The target was a bacterial SET domain-containing protein-lysine N-methyltransferase.

Target sequence: MLNPDVTVSKSELEGIGLIAARDIPVGAVIWKMEPDTIQLTPDKISTVRSEYHKFIHHYKDRFIFVQDDRMYINHSCDPNTWWADDETLIAKRNIKADEEVTYDYATTEITEETMHKFACNCGAANCRGSVTPGDFKDPDFQKEHEGHLPSWTVAAIAASKTGNILS

Starting minibinder sequence: SRRERRRDDDSTPIGRRMVALKLRMVRDVAERYAEGASEEELRKELSVIGELMSDRMRERAVREFAGEPAAPMIVEVFRSQ

Computed backbone of the complex, before any changes:
Amino acid sequence: MLNPDVTVSKSELEGIGLIAARDIPVGAVIWKMEPDTIQLTPDKISTVRSEYHKFIHHYKDRFIFVQDDRMYINHSCDPNTWWADDETLIAKRNIKADEEVTYDYATTEITEETMHKFACNCGAANCRGSVTPGDFKDPDFQKEHEGHLPSWTVAAIAASKTGNILS
Amino acid sequence: SRRERRRDDDSTPIGRRMVALKLRMVRDVAERYAEGASEEELRKELSVIGELMSDRMRERAVREFAGEPAAPMIVEVFRSQ
């Protein structure tokens, strides 16, 4: 379910994006996963062509196919949303009317299965220049998103620090 | 009510976008079939695409691709689900 104050419109960042129709206060729910969201096991993702992976996102030990206008949300390295839990995206700060609604794709997409490296043109002062599924390993990224990462990303960070002991 | 659980209904803007996406996914399979790609691999891909669809949407795809070289494969995979 997408917040009704967030609408699909032309993006200044990339093609089509999500735009705030009115001011949205910090902590407001932007998107929440619906109970009947389609889930795919990892073995099925490799059969889907990579150009469709932007509609398929990590969720715990599997993937979800998003069937609402959240599918148009663009990336920013200085996003105005982040995660309250594995299923809930919230406003990270106050969002002004007409501001584009964004999140950092690397908070959820931690493998090549759903995201390949791409050049980033978000214009943020802290722009990483590119976004990769490995960005979660960067200590600055981890500090920036502390307390607002999904459980599978937290687990992946922990595993990367122990040198793949669990693999 | 906001009990819209189906995304295969093109009476709404989001439904139209979802239908268009899913039909494009099937078209990409059908094109590669006509170009001689491995039927075994295409069946696996098509099976996953069908999981993203309702029964109604799978039947719509069967109708829209009826004249394609891939039509027998699409019928077999989608109707087995």

All structures and binding outcomes described here came from computation, and none was measured by experiment.

The first mutant, R7G, left predicted binding essentially unchanged, and the starting design remained the template. In the binder's N-terminal loop, R7 had formed a salt bridge with target E34 and a hydrogen bond to the backbone of target Q67. Glycine only grazed Q67, while binder R5 gained contact with target I38. The arginine's polar interactions therefore appeared dispensable.

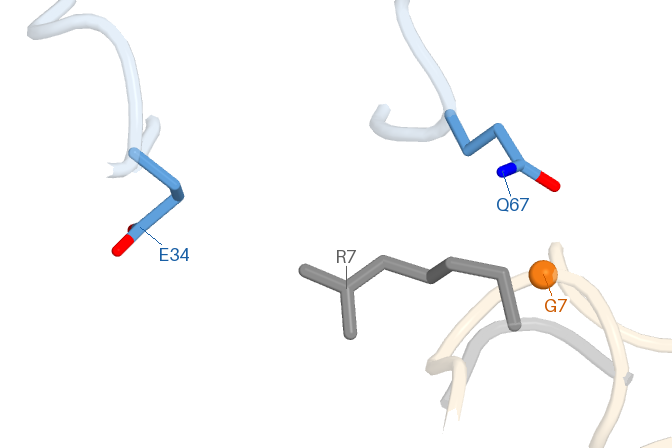
R7G beside target E34 and Q67, with the old side chain in gray, the new one in orange and target residues in blue. Here and below, any dashes link polar atoms that lie close in one sampled model; some don't hold up in repeat predictions, and the text doesn't count them.

R17F, in helix 1, was predicted to strengthen binding and became the template. The arginine had paired with target D69 and hydrogen-bonded to Y72, whereas phenylalanine lay against target F55 and M71. Binder I14 now also reached target M71 and Y72, and binder M18 reached target F65. Joining this cluster of nonpolar side chains was probably worth more than a salt bridge that had to compete with water.

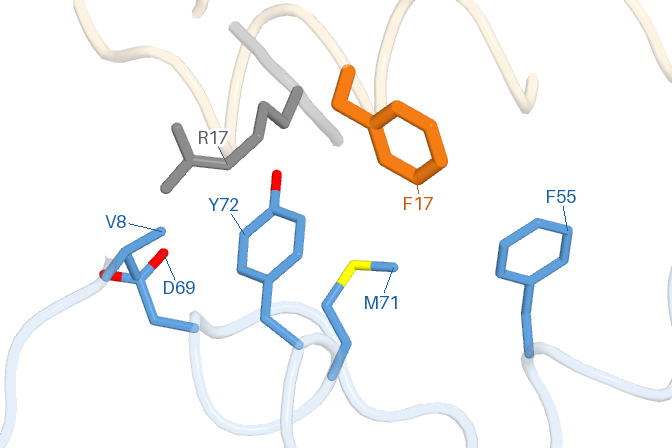
R17F with target V8, F55, D69, M71 and Y72.

R24Y was disfavored by the calculation and was dropped. Tyrosine at this helix 1 position made fuller contact with target Y52 than arginine had. However, binder D28 lost its hydrogen bond to Y52 and its proximity to target E51, and binder R32 lost contact with target R49. The added ring may have disturbed its polar neighbors more than it helped.

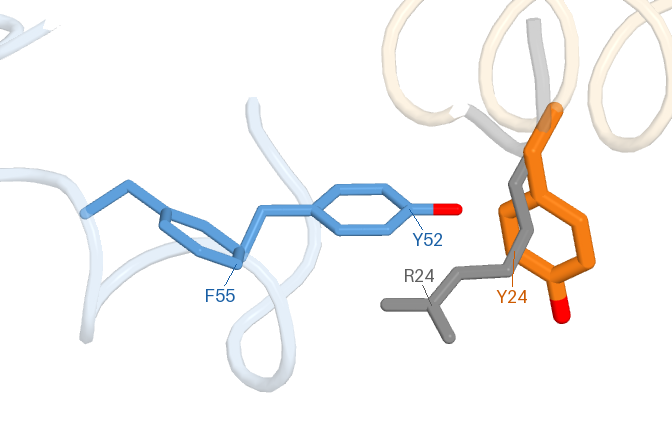
R24Y with target Y52 and F55.

R7G+L21I gave a better predicted binder, and both replacements entered the template. In helix 1, isoleucine kept the leucine's contacts with target Y52 and F55 but not F65, and binder M18 shifted from target M71 to F55. Glycine again gave up most loop contact at position 7, while binder R6 formed a salt bridge with target E34. The earlier neutrality of R7G pointed toward L21I, although that replacement was never tested alone.

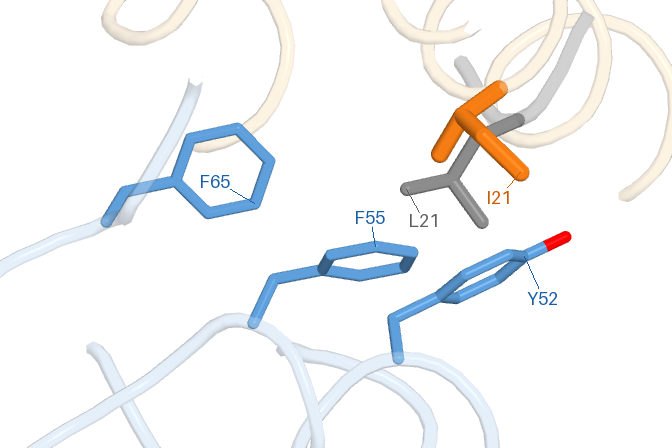
L21I with target Y52, F55 and F65.

F17R+F78L was predicted to destabilize the complex severely. Arginine recovered its salt bridge with target D69 at the expense of the ring's contacts with F55 and M71. Binder I14 also lost target M71 and Y72, and binder M18 lost F55. Position 78, in helix 4, had no persistent target contact in either form. An effect on the binder's fold could not be excluded, but the result agreed with the earlier preference for phenylalanine at 17.

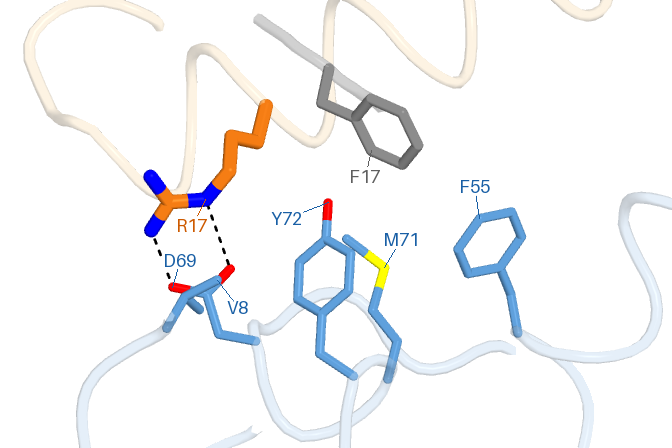
F17R with target V8, F55, D69, M71 and Y72.

D28G+L52A was far inferior by the score, and the mutant could not be placed reliably on the target. In the template, D28 of helix 1 formed a salt bridge with target R49 and a hydrogen bond to Y52, while L52 of helix 2 rested against target I38, L40 and F65. Truncation presumably removed both sets of interactions, and glycine may have loosened the helix, but these effects could not be separated.

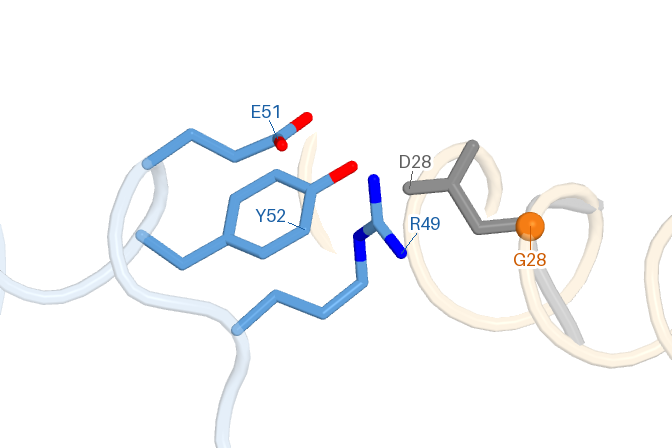
D28G with target R49, E51 and Y52, the mutant superimposed on the template's pose.

I14F+M18K+R32K was likewise a much poorer predicted binder, with no dependable binding mode. Among these helix 1 residues, I14 had contacted target D68, M71 and Y72, M18 had contacted target F55, F65 and Q67, and R32 had sat near the like-charged target R49. A charged lysine among aromatic rings and crowding at position 14 were both plausible causes.

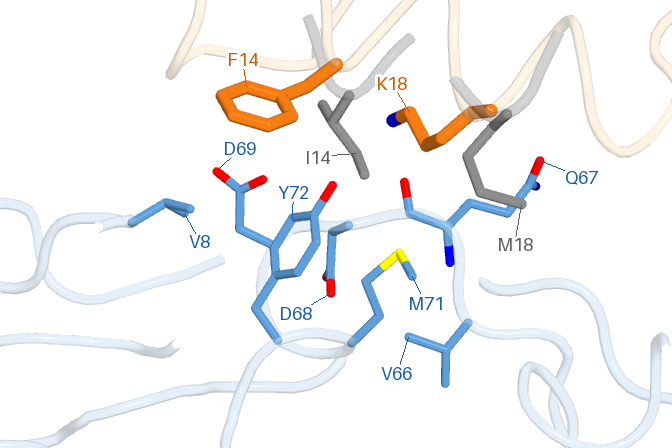
I14F+M18K with target V8, V66, Q67, D68, D69, M71 and Y72, the mutant superimposed on the template's pose.

R6A made no appreciable difference to the score and was not adopted at this point. The loop lost its salt bridge with target E34, but alanine settled against target D68, and binder G7 formed a backbone-to-backbone hydrogen bond with target Q67. The two arrangements seemed to be of similar value.

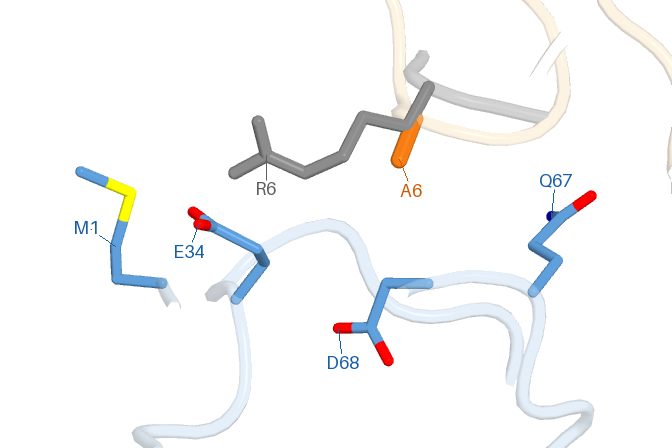
R6A with target M1, E34, Q67 and D68.

I14V+F17M was predicted to weaken binding. The shorter valine retained target D68 but no longer reached M71 or Y72. Methionine at 17 contacted both of these, yet lacked the phenylalanine's contact with target F55. Although binder M18 also gained M71, the pair of replacements probably filled this surface less well, suggesting that size and shape mattered as well as hydrophobicity.

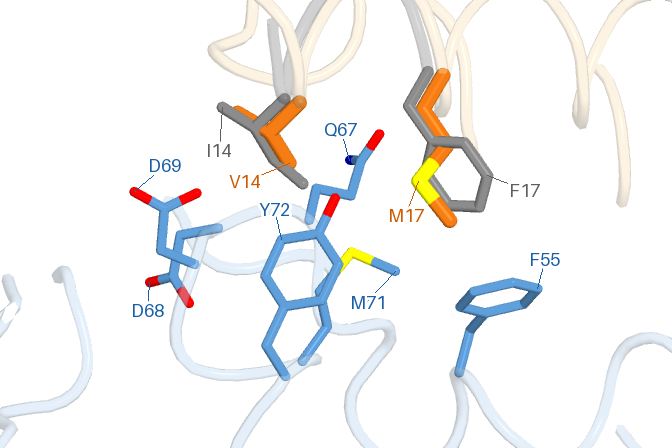
I14V+F17M with target F55, Q67, D68, D69, M71 and Y72.

The calculation was indifferent to S38D, and the template was retained. Neither serine nor aspartate at this binder loop position made lasting contact with the target, so the added charge had no evident partner to attract or repel.

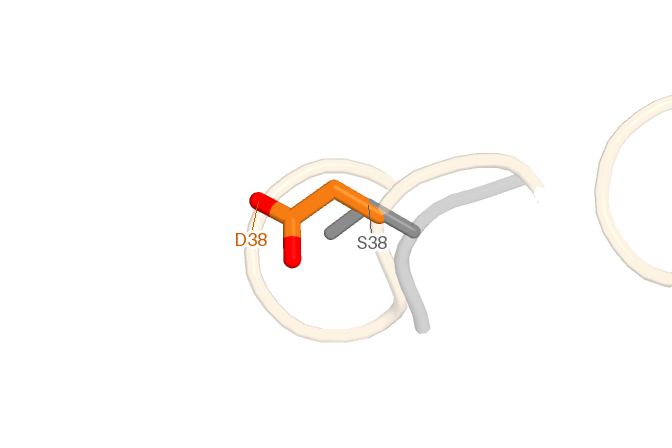
S38D, with no target residue near enough to be drawn.

R6P scored about level with the template and was set aside. Like alanine, proline exchanged the salt bridge with target E34 for contact with D68, and the backbone hydrogen bond between binder G7 and target Q67 reappeared. Binder I14 also reached target D69. The loop evidently tolerated a constrained backbone here without profiting from it.

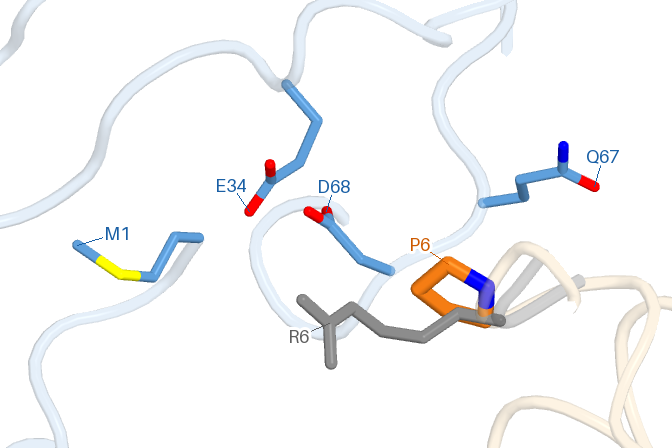
R6P with target M1, E34, Q67 and D68.

R6Q was also predicted to be neutral and was not kept. In place of the salt bridge with target E34, glutamine lay against D68 and hydrogen-bonded to the backbone and side chain of D69. Binder G7 again paired with target Q67, and binder M18 gained target M71. The new hydrogen bonds may have done little more than replace those to water.

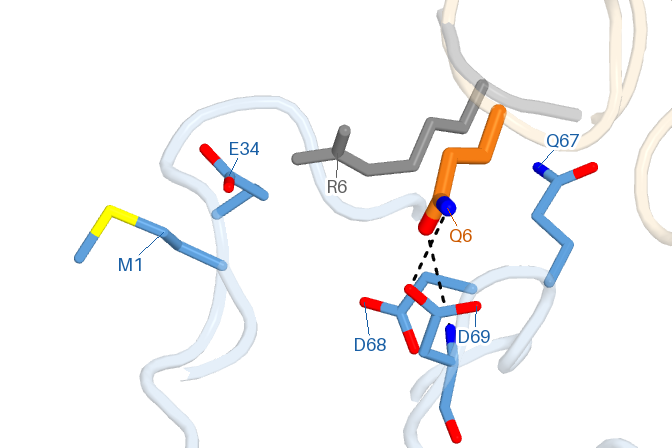
R6Q with target M1, E34, Q67, D68 and D69.

R5K+I21L+L52V was inferior by the score. Lysine in the loop scarcely met target I38, against which arginine had rested. Leucine at 21 kept target Y52 and F55, but binder M18 lost F55, a contact it had acquired when I21 was introduced. Valine at 52 held target I38 and F65 but not L40. New contacts from binder R32 and V48 apparently did not compensate, and no single replacement could be blamed.

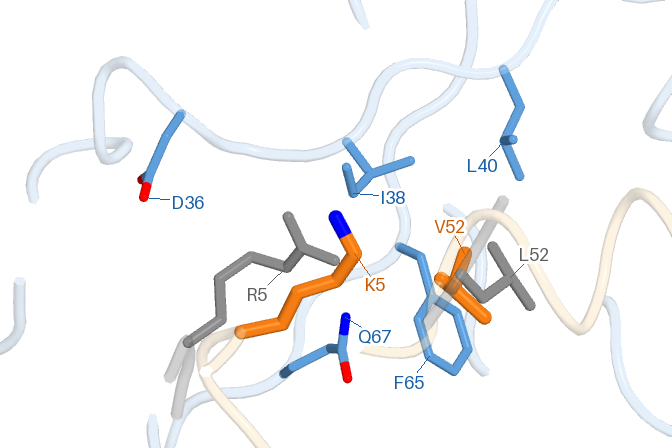
L52V+R5K with target D36, I38, L40, F65 and Q67.

The calculation strongly disfavored R6M+K22R+K44N. Methionine at 6 left target E34 for I38 and made a backbone hydrogen bond to Q67. In helix 1, arginine at 22 lost the lysine's hydrogen bond to target Q67 and lay against F65, as binder M25 now did. Position 44, in helix 2, lost only a marginal contact with target T47. Since position 6 had tolerated other replacements, K22R was a reasonable suspect, but the contacts did not fully explain so large a decline.

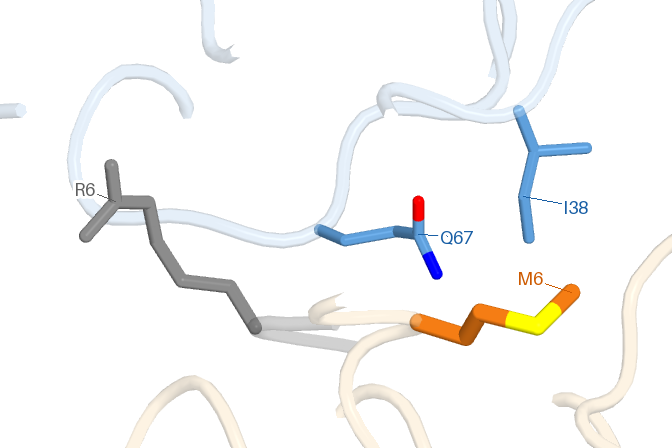
R6M with target I38 and Q67, the template binder superimposed on the new pose.

R5Y+I14E was predicted to weaken binding greatly. Tyrosine preserved the loop's contact with target I38. Glutamate, however, lost the isoleucine's contacts with target D68, M71 and Y72 and sat against the negatively charged D69. Charge repulsion and lost nonpolar contact offered the likeliest explanation, and modest gains at binder R6, G7 and M18 did not offset the decline.

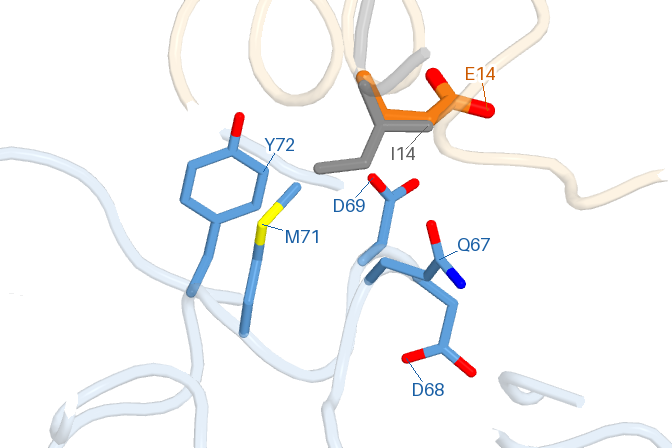
I14E with target Q67, D68, D69, M71 and Y72.

R6H+M18R yielded a far poorer predicted binder. Histidine moved from target E34 to I38, which binder R5 no longer touched. Arginine at 18 hydrogen-bonded to the backbone of target Q67 but gave up the methionine's contacts with F55 and F65, and binder I21 lost target Y52. As with the mutant containing M18K, a positive charge seemed ill suited to this aromatic surface, though neither replacement was examined alone.

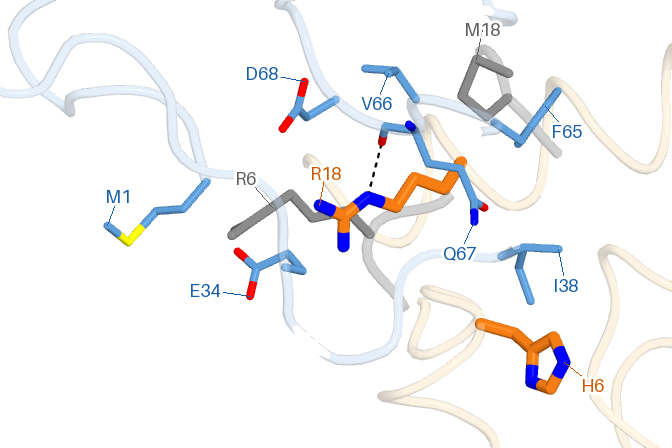
M18R+R6H with target M1, E34, I38, F65, V66, Q67 and D68.

I21L+K22T+R24I was predicted to destabilize the complex markedly, and its position on the target was uncertain. In the template, I21 contacted target Y52 and F55, K22 hydrogen-bonded to target Q67, and R24 brushed Y52. Leucine at 21 had been compatible with a defined complex before, so suspicion fell more on the other replacements. Both were β-branched residues, which generally suit helices less well, and threonine was probably too short to reach Q67.

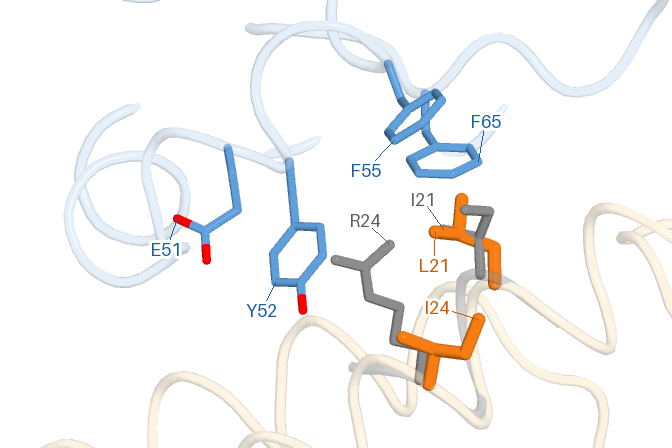
I21L+R24I with target E51, Y52, F55 and F65.

R6A+D10E+I14L was superior by the score and became the template. Leucine kept the isoleucine's contacts with target D68, M71 and Y72 and added D69, while binder M18 gained M71. Alanine again traded target E34 for D68, and binder R5 and G7 hydrogen-bonded to the backbones of target D36 and Q67, respectively. Loop position 10 made no sustained target contact before or after. Because R6A alone had been neutral, I14L was the most plausible contributor, although it was not isolated.

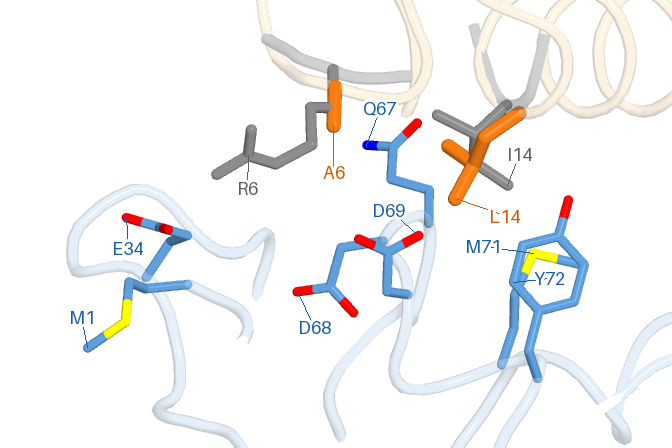
I14L+R6A with target M1, E34, Q67, D68, D69, M71 and Y72.

This last mutant was the best overall. It carried R6A+R7G+D10E+I14L+F17 in place of R17, together with L21I, and was a far better predicted binder than the starting design, with a confidently modelled interface.

Final sequence: SRRERAGDDESTPLGRFMVAIKLRMVRDVAERYAEGASEEELRKELSVIGELMSDRMRERAVREFAGEPAAPMIVEVFRSQ

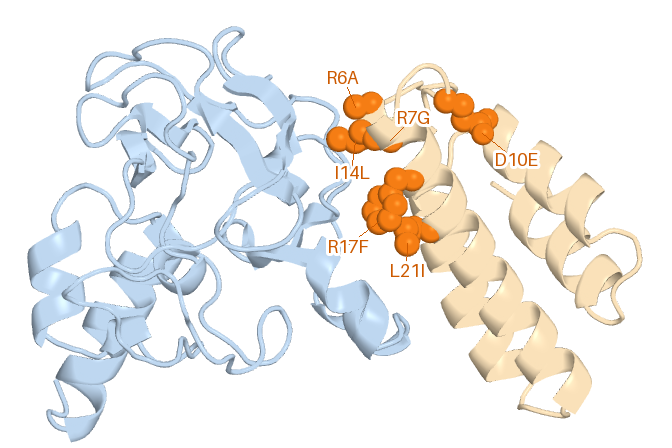
The final complex, with the target in pale blue, the binder in pale orange and side chains that differ from the start as orange spheres.

Taken together, the predictions favored a nonpolar face on helix 1 covering target Y52, F55, F65, M71 and Y72. The clearest preference was for phenylalanine over arginine at binder position 17. Evidence from combined replacements supported leucine or isoleucine at 14, methionine at 18 and isoleucine at 21, with leucine at 52 extending the surface from helix 2 to target I38, L40 and F65.

Polar binder residues bordered this core in the best model: K22 bonded to target Q67, R24 to target E51 and Y52, D28 to target R49 and Y52, and binder E51 to target K44. The N-terminal loop could meet the target largely through backbone hydrogen bonds, and needed no arginine at 6 or 7. The calculation disfavored tyrosine at 24, as well as mutants that placed a charge at 14, 17 or 18, shortened the side chains at 14, 28 or 52, or replaced K22. Overall, it favored well-fitted hydrophobic side chains at the center of the interface, with charged groups confined to the rim.